The target is a helix-turn-helix domain-containing protein from an uncultured Caudovirales phage. Its site combines a helical surface with a strand and adjoining loops, and the binder is a 124-residue nanobody. All structures and outcomes described here are computed, and none rests on a measurement.

Target sequence: MLIKVRGVTYPSVKAAAEALEVKTDAIYSALNRGNMDTVGMGKSQPRPVDLDGVVFPSIRSASLALGFGRTYLSKVLSRESAHGLKKVREAVEVYKEKNKCTT

Starting nanobody: QVQLVESGGGLVQAGDSLRLACAASGITFEFYDVGWFRQAPGKEREYIARIRSSGEPDYYADSVKGRYTISRDNAKNTAYLQMNSLKPEDTANYYCAAWRLGRLPPTENSNGYWGQGTQVTVSS

Residues are numbered sequentially along each chain, without an antibody scheme. In the starting design, CDR1 places Phe31 against target Val76, Leu77, Glu80, Ser81 and Leu85. In CDR2, Arg52 forms a salt bridge with target Asp50, while Ser53 and Ser54 hydrogen-bond to target Arg89 and Asp52, respectively. In CDR3, Arg100 pairs with target Glu80, and Gly102 makes a backbone hydrogen bond with target Asp50. Each design is built on the current lead, the best sequence up to that point.

## Design 1: L101M

L101M leaves predicted affinity about the same, and the starting design remains the current lead. Methionine lies against target Leu77 and Leu85 just as leucine does, suggesting that this nonpolar patch accepts either. Elsewhere, binder Ser54 loses its hydrogen bond to target Asp52.

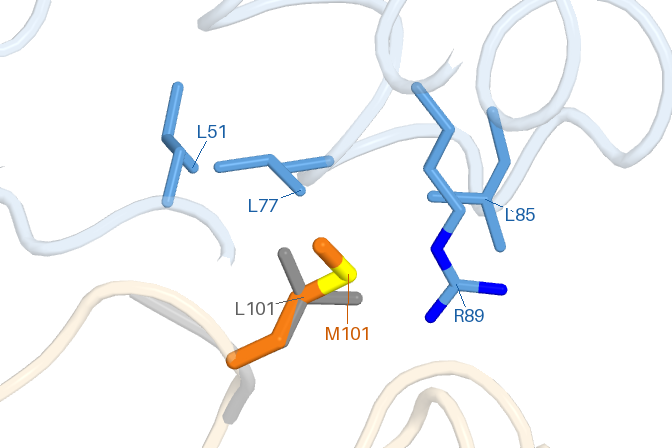
L101M, with the old side chain in gray, the new one in orange, and target Leu51, Leu77, Leu85 and Arg89 in blue. These views use one predicted model apiece and draw its polar contacts as dashes; some don't hold up in repeat predictions, and the text doesn't count them.

## Design 2: E56L/L104W

With E56L/L104W, the modelled interface improves, and both replacements are carried forward. Binder Leu104 touches target Glu21, whereas Trp104 lies across target Pro48, Val49, Asp50 and Val55, a largely nonpolar surface suited to a broad indole ring. In CDR2, Glu56 has no persistent partner, and Leu56 only grazes target Asp52 and Lys96. Binder Ser54 gains contact with target Arg89, while binder Leu101 loses target Leu85. The tryptophan offers a plausible explanation, but neither replacement is tested alone.

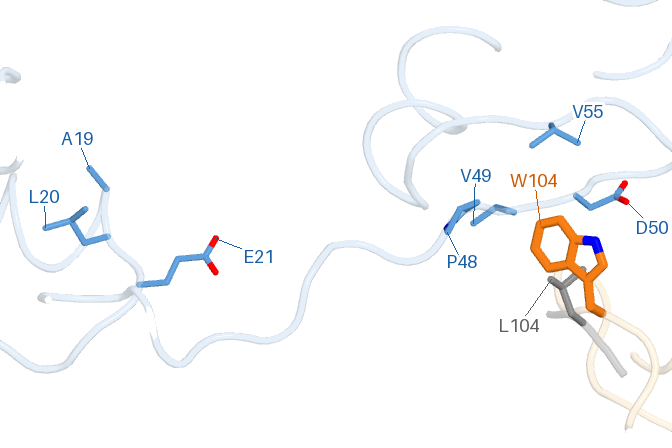
L104W with target residues including Glu21, Pro48, Val49, Asp50 and Val55.

## Design 3: F31V/R52I

Predicted affinity falls sharply for F31V/R52I, which cannot be placed reliably on the target. In the current lead, Phe31 covers target Leu77, Glu80, Ser81 and Leu85, and Arg52 pairs with target Asp50. Valine offers less surface and isoleucine has no charge, so either replacement, or both, could be responsible.

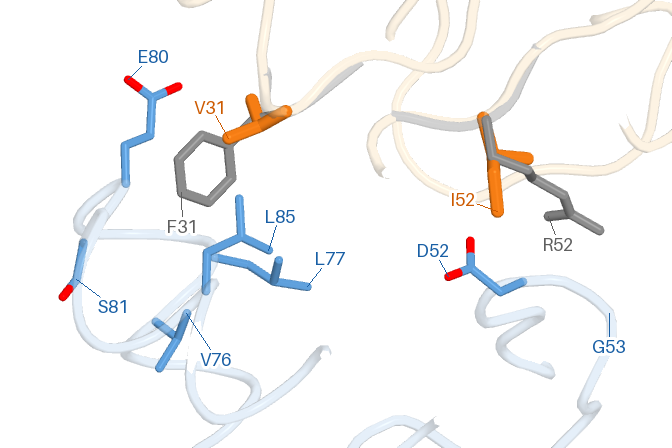
F31V/R52I overlaid on the earlier pose, near target Asp52, Leu77, Glu80 and Leu85.

## Design 4: F31W

F31W is predicted to diminish binding greatly. No dependable pose emerges, although the side chain remains aromatic. The space that binder Phe31 occupies among target Leu77, Glu80, Ser81 and Leu85 may be too tight for the larger ring.

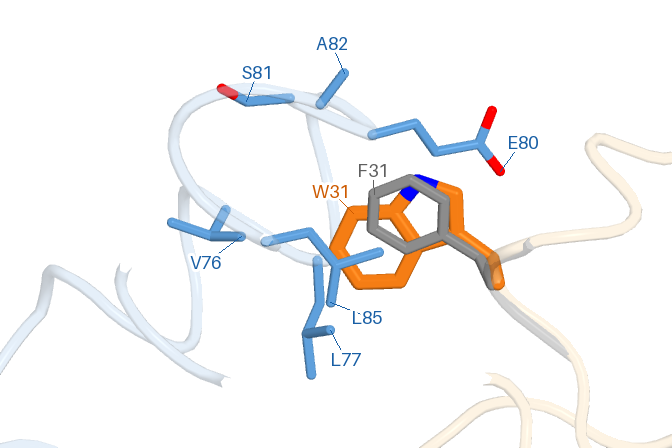
F31W overlaid on the earlier pose, beside target Leu77, Glu80, Ser81 and Leu85.

## Design 5: R52T

Computed binding goes down steeply with R52T, and the binder's placement becomes uncertain. Threonine cannot reproduce the arginine's salt bridge to target Asp50 and is probably too short to keep its contact with target Asp52. A replacement at this CDR2 position is thus enough to unsettle the model even with binder Phe31 intact.

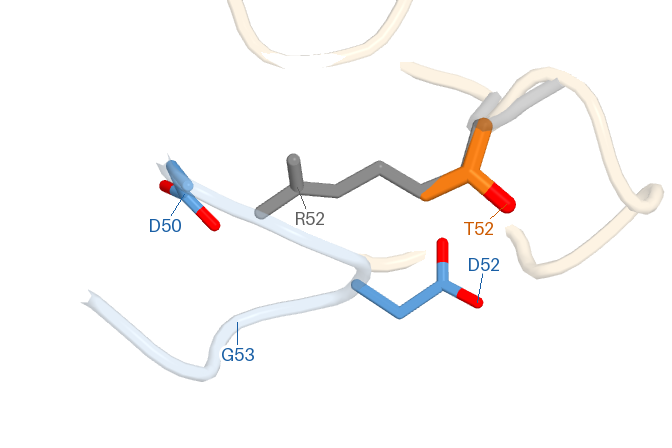
R52T on the earlier pose, with target Asp50, Asp52 and Gly53.

## Design 6: E30V/R103K

E30V/R103K is expected to reduce affinity severely and gives no trustworthy complex. In the current lead, Glu30 rests against target Leu85, and its backbone hydrogen-bonds to target Arg89. A beta-branched valine might disturb that arrangement. Binder Arg103 sits close to target Arg47, and lysine keeps the like charge while giving up the guanidinium group. The two effects cannot be separated.

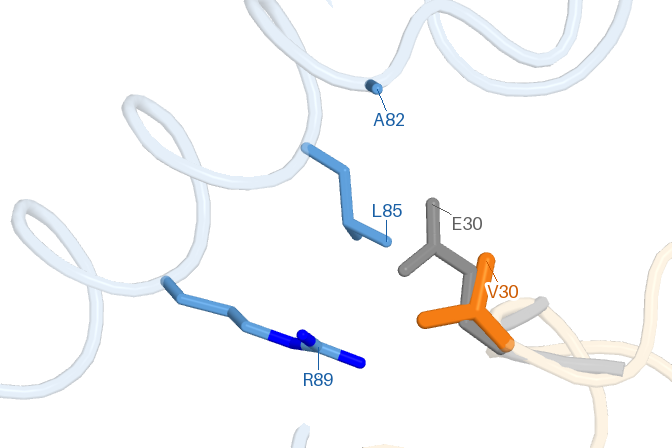
E30V on the earlier pose, with target Ala82, Leu85 and Arg89.

## Design 7: R52Y

Predicted affinity rises with R52Y, and this design becomes the current lead. In place of the arginine's salt bridge, Tyr52 hydrogen-bonds to target Asp50 and the backbone of target Gly53, and it lies against both residues and target Asp52. Binder Arg50 now supplies a salt bridge to target Asp50, and binder Leu101 regains target Leu85. A flat ring with a polar tip appears to suit this stretch of strand and loop, particularly as the aspartate still has a charged partner.

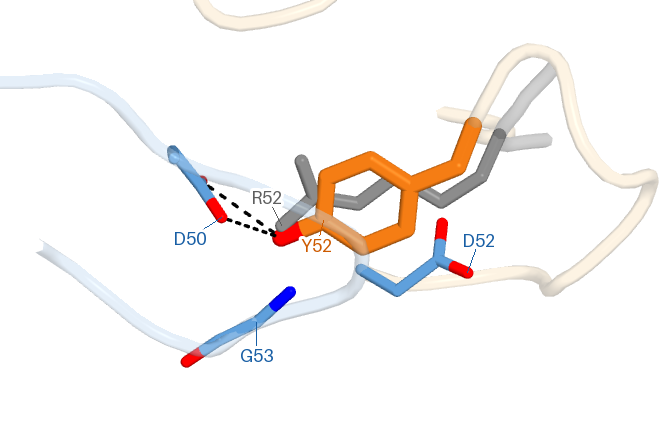
R52Y beside target Asp50, Asp52 and Gly53.

## Design 8: P105G

The modelled interface deteriorates markedly with P105G, and the binder adopts a different pose. Neither residue makes lasting contact with the target, so direct contacts do not explain the result. Proline may hold CDR3 in a shape that flexible glycine cannot maintain.

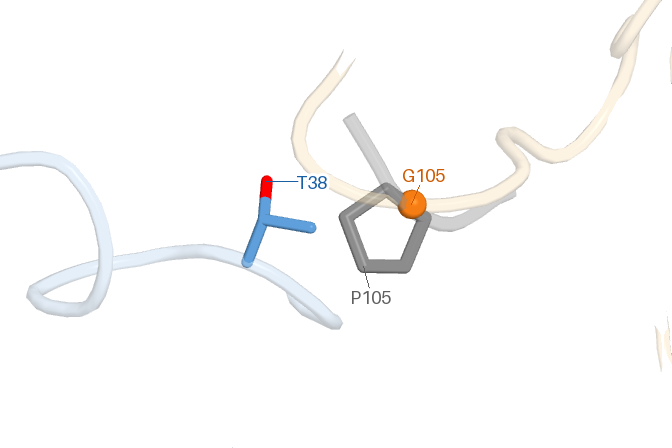
P105G near target Thr38, with the old binder overlaid on the new pose.

## Design 9: L101S

For L101S, predicted affinity falls a long way, and no reliable pose is found. In the current lead, Leu101 meets target Leu77 and Leu85, both of which binder Phe31 also touches in the starting design. A small, polar serine would probably leave this hydrophobic patch poorly covered.

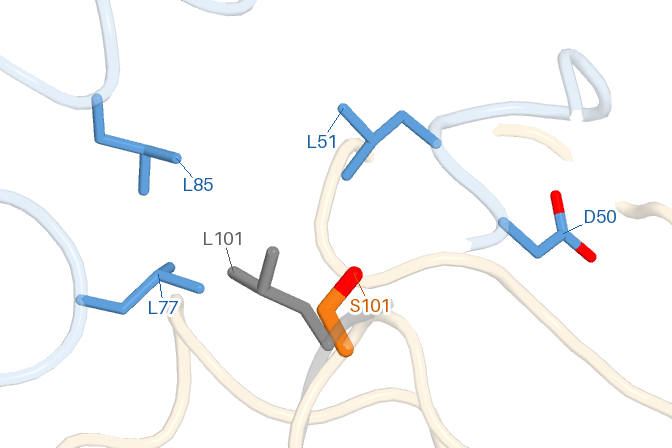
L101S on the earlier pose, with target Asp50, Leu51, Leu77 and Leu85.

## Design 10: R103I

R103I is predicted to diminish binding substantially. It removes a positive charge near target Arg47, which might seem helpful, but Ile103 finds no stable partner. Binder Leu101 also loses target Leu85, and binder Trp104 loses target Val49. The arginine may support the packing of its CDR3 neighbours enough to outweigh any repulsion.

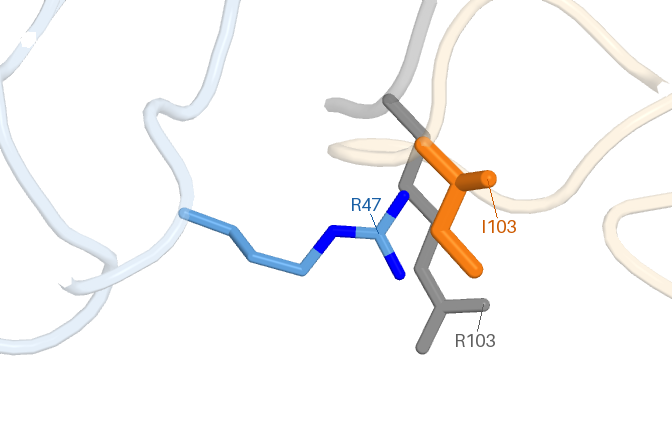
R103I and target Arg47, with the old binder overlaid on the new pose.

## Design 11: L101M

In the current lead, L101M is expected to enhance affinity, and it is carried forward. Methionine touches the same target residues as leucine, Leu77 and Leu85, so the contacts alone do not explain the gain. Because this replacement makes little difference in design 1, its flexible chain may fit better only after the replacements at binder positions 52, 56 and 104.

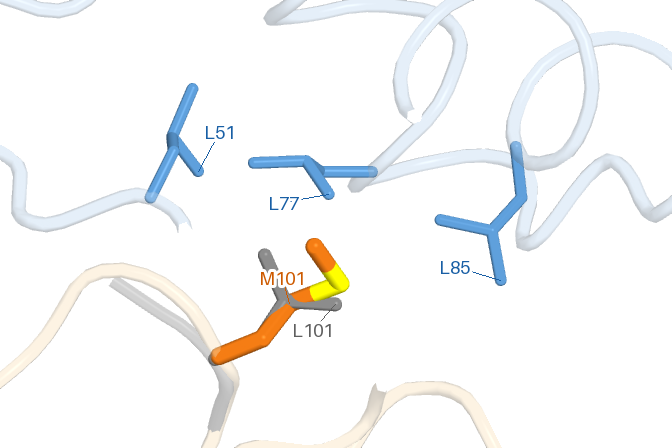
L101M with target Leu51, Leu77 and Leu85, the old binder overlaid on the new pose.

## Design 12: R103I

Computed binding goes down when R103I is made alongside Met101. Isoleucine preserves the arginine's contact with target Arg47 without the like charge, but the pose shifts and binder Trp104 loses target Pro48 and Val49. As in design 10, the cost seems to lie in neighbouring packing.

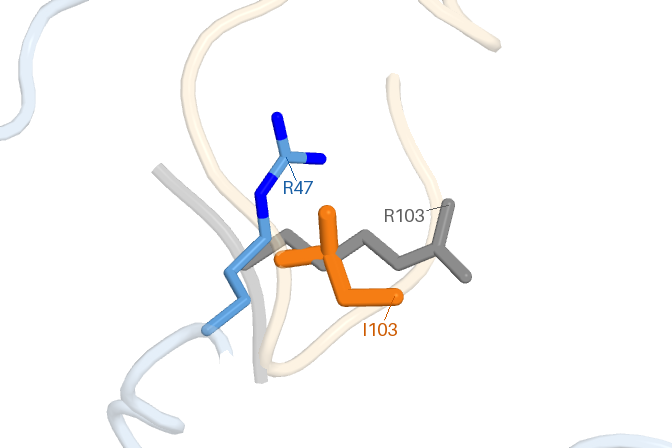
R103I beside target Arg47, with the old binder superposed on the new pose.

## Design 13: Y52G

With Y52G, the modelled interface deteriorates severely, leaving the pose in doubt. Glycine has no side chain to replace the tyrosine's hydrogen bonds to target Asp50 and Gly53 or its packing against target Asp52. Taken with the arginine, threonine and isoleucine variants, this suggests that the position needs both reach and a polar end.

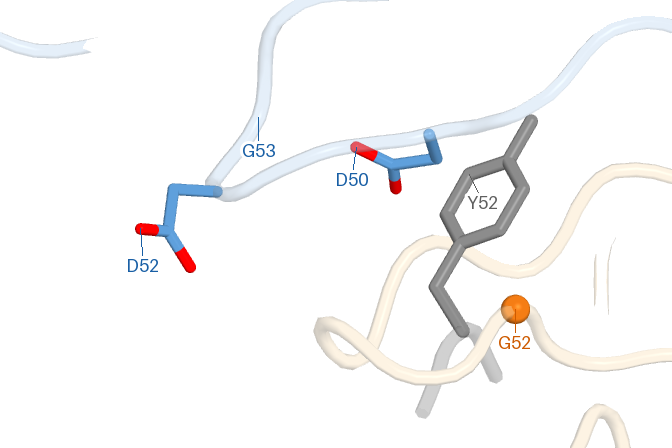
Y52G with target Asp50, Asp52 and Gly53.

## Design 14: N109E

Computed binding is essentially unchanged by N109E, which is not retained. Neither asparagine nor glutamate engages the target consistently here, although the pose shifts and binder Thr28 gains packing against target Glu80. This CDR3 position appears peripheral enough to tolerate an added charge.

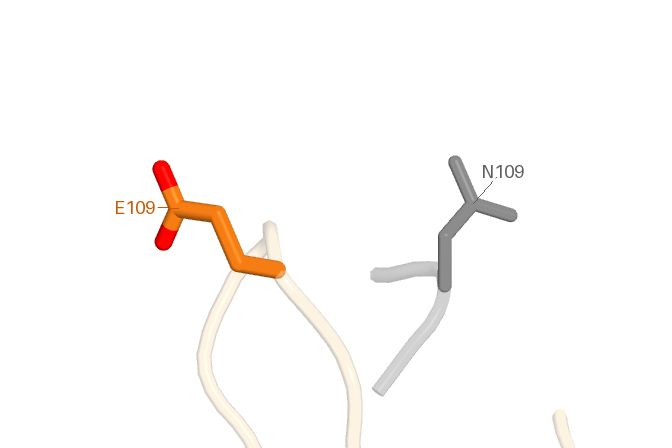
N109E with the old binder overlaid on the new pose and no target residue close enough to draw.

## Design 15: R103I/W104R

R103I/W104R is expected to reduce affinity. The pose moves, and neither new side chain keeps a steady hold on the target. Binder position 103 gives up target Arg47, and position 104 gives up target Pro48, Val49, Asp50 and Val55. Arginine is plausibly a poor match for that mostly nonpolar patch, but R103I is unfavorable by itself, so the decline cannot be assigned to W104R.

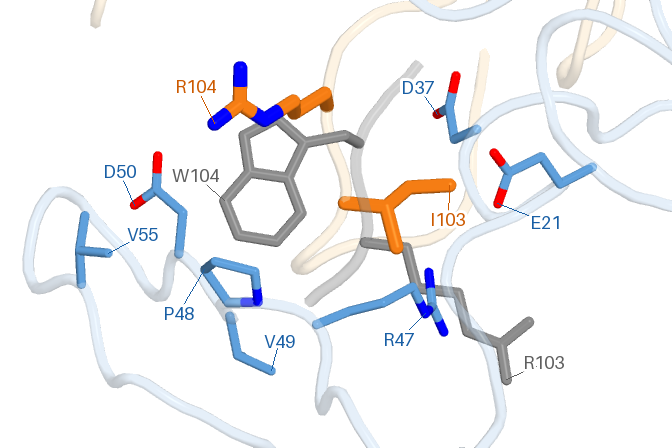
R103I/W104R with target residues including Arg47, Pro48, Val49, Asp50 and Val55.

## Design 16: E30Y

Predicted affinity falls steeply with E30Y, and the model settles on no convincing pose. Binder Glu30 touches target Leu85 and bonds through its backbone to target Arg89. Tyrosine could in principle keep that bond, so its bulk, or the loss of negative charge near the arginine, may be the cause.

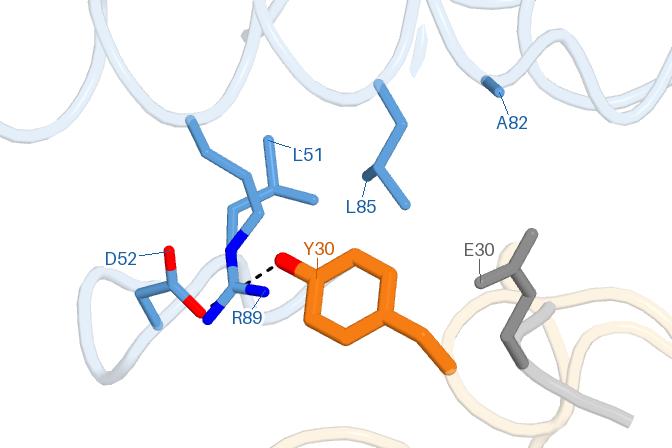
E30Y near target Leu51, Asp52, Ala82, Leu85 and Arg89.

## The resulting nanobody

The best design overall is design 11, which carries R52Y/E56L/L101M/L104W. Its predicted binding is far better than that of the starting nanobody, and its interface is modelled with confidence.

Final sequence: QVQLVESGGGLVQAGDSLRLACAASGITFEFYDVGWFRQAPGKEREYIARIYSSGLPDYYADSVKGRYTISRDNAKNTAYLQMNSLKPEDTANYYCAAWRMGRWPPTENSNGYWGQGTQVTVSS

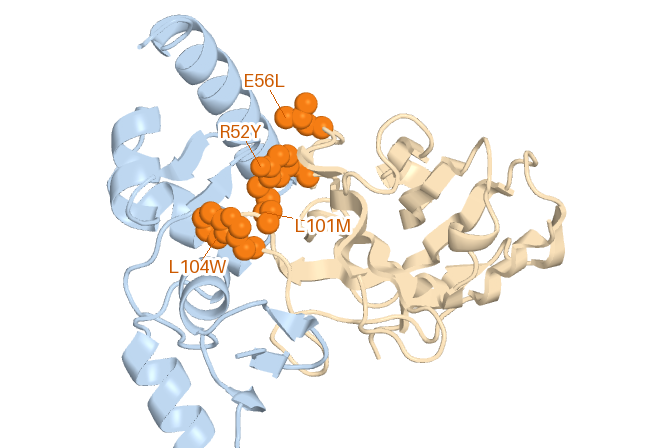
The final complex, with the target in pale blue, the binder in pale orange and side chains that differ from the start as orange spheres.

The predictions favor hydrophobic cover on two target patches. The helical surface around Leu77 and Leu85 takes binder Phe31 and a sizeable nonpolar chain at 101, preferably methionine in the final background. The patch at target Pro48, Val49 and Val55 accommodates binder Trp104, although its benefit is seen only together with Leu56.

Around target Asp50, the favored partners are a long side chain with a polar tip at binder position 52, with tyrosine the best tried, along with binder Arg50 and the Gly102 backbone. Binder Thr28 and Arg100 hold target Glu80, binder Glu30 and Ser53 engage target Arg89, and binder Ser54 bonds to target Asp52.

The predictions also favor keeping binder Arg103 and Pro105, which may shape CDR3, despite the like charge near one and the absence of steady contacts at the other. They argue against enlarging binder Phe31, shortening position 52, putting a small polar residue at 101 or placing a bulky ring at 30.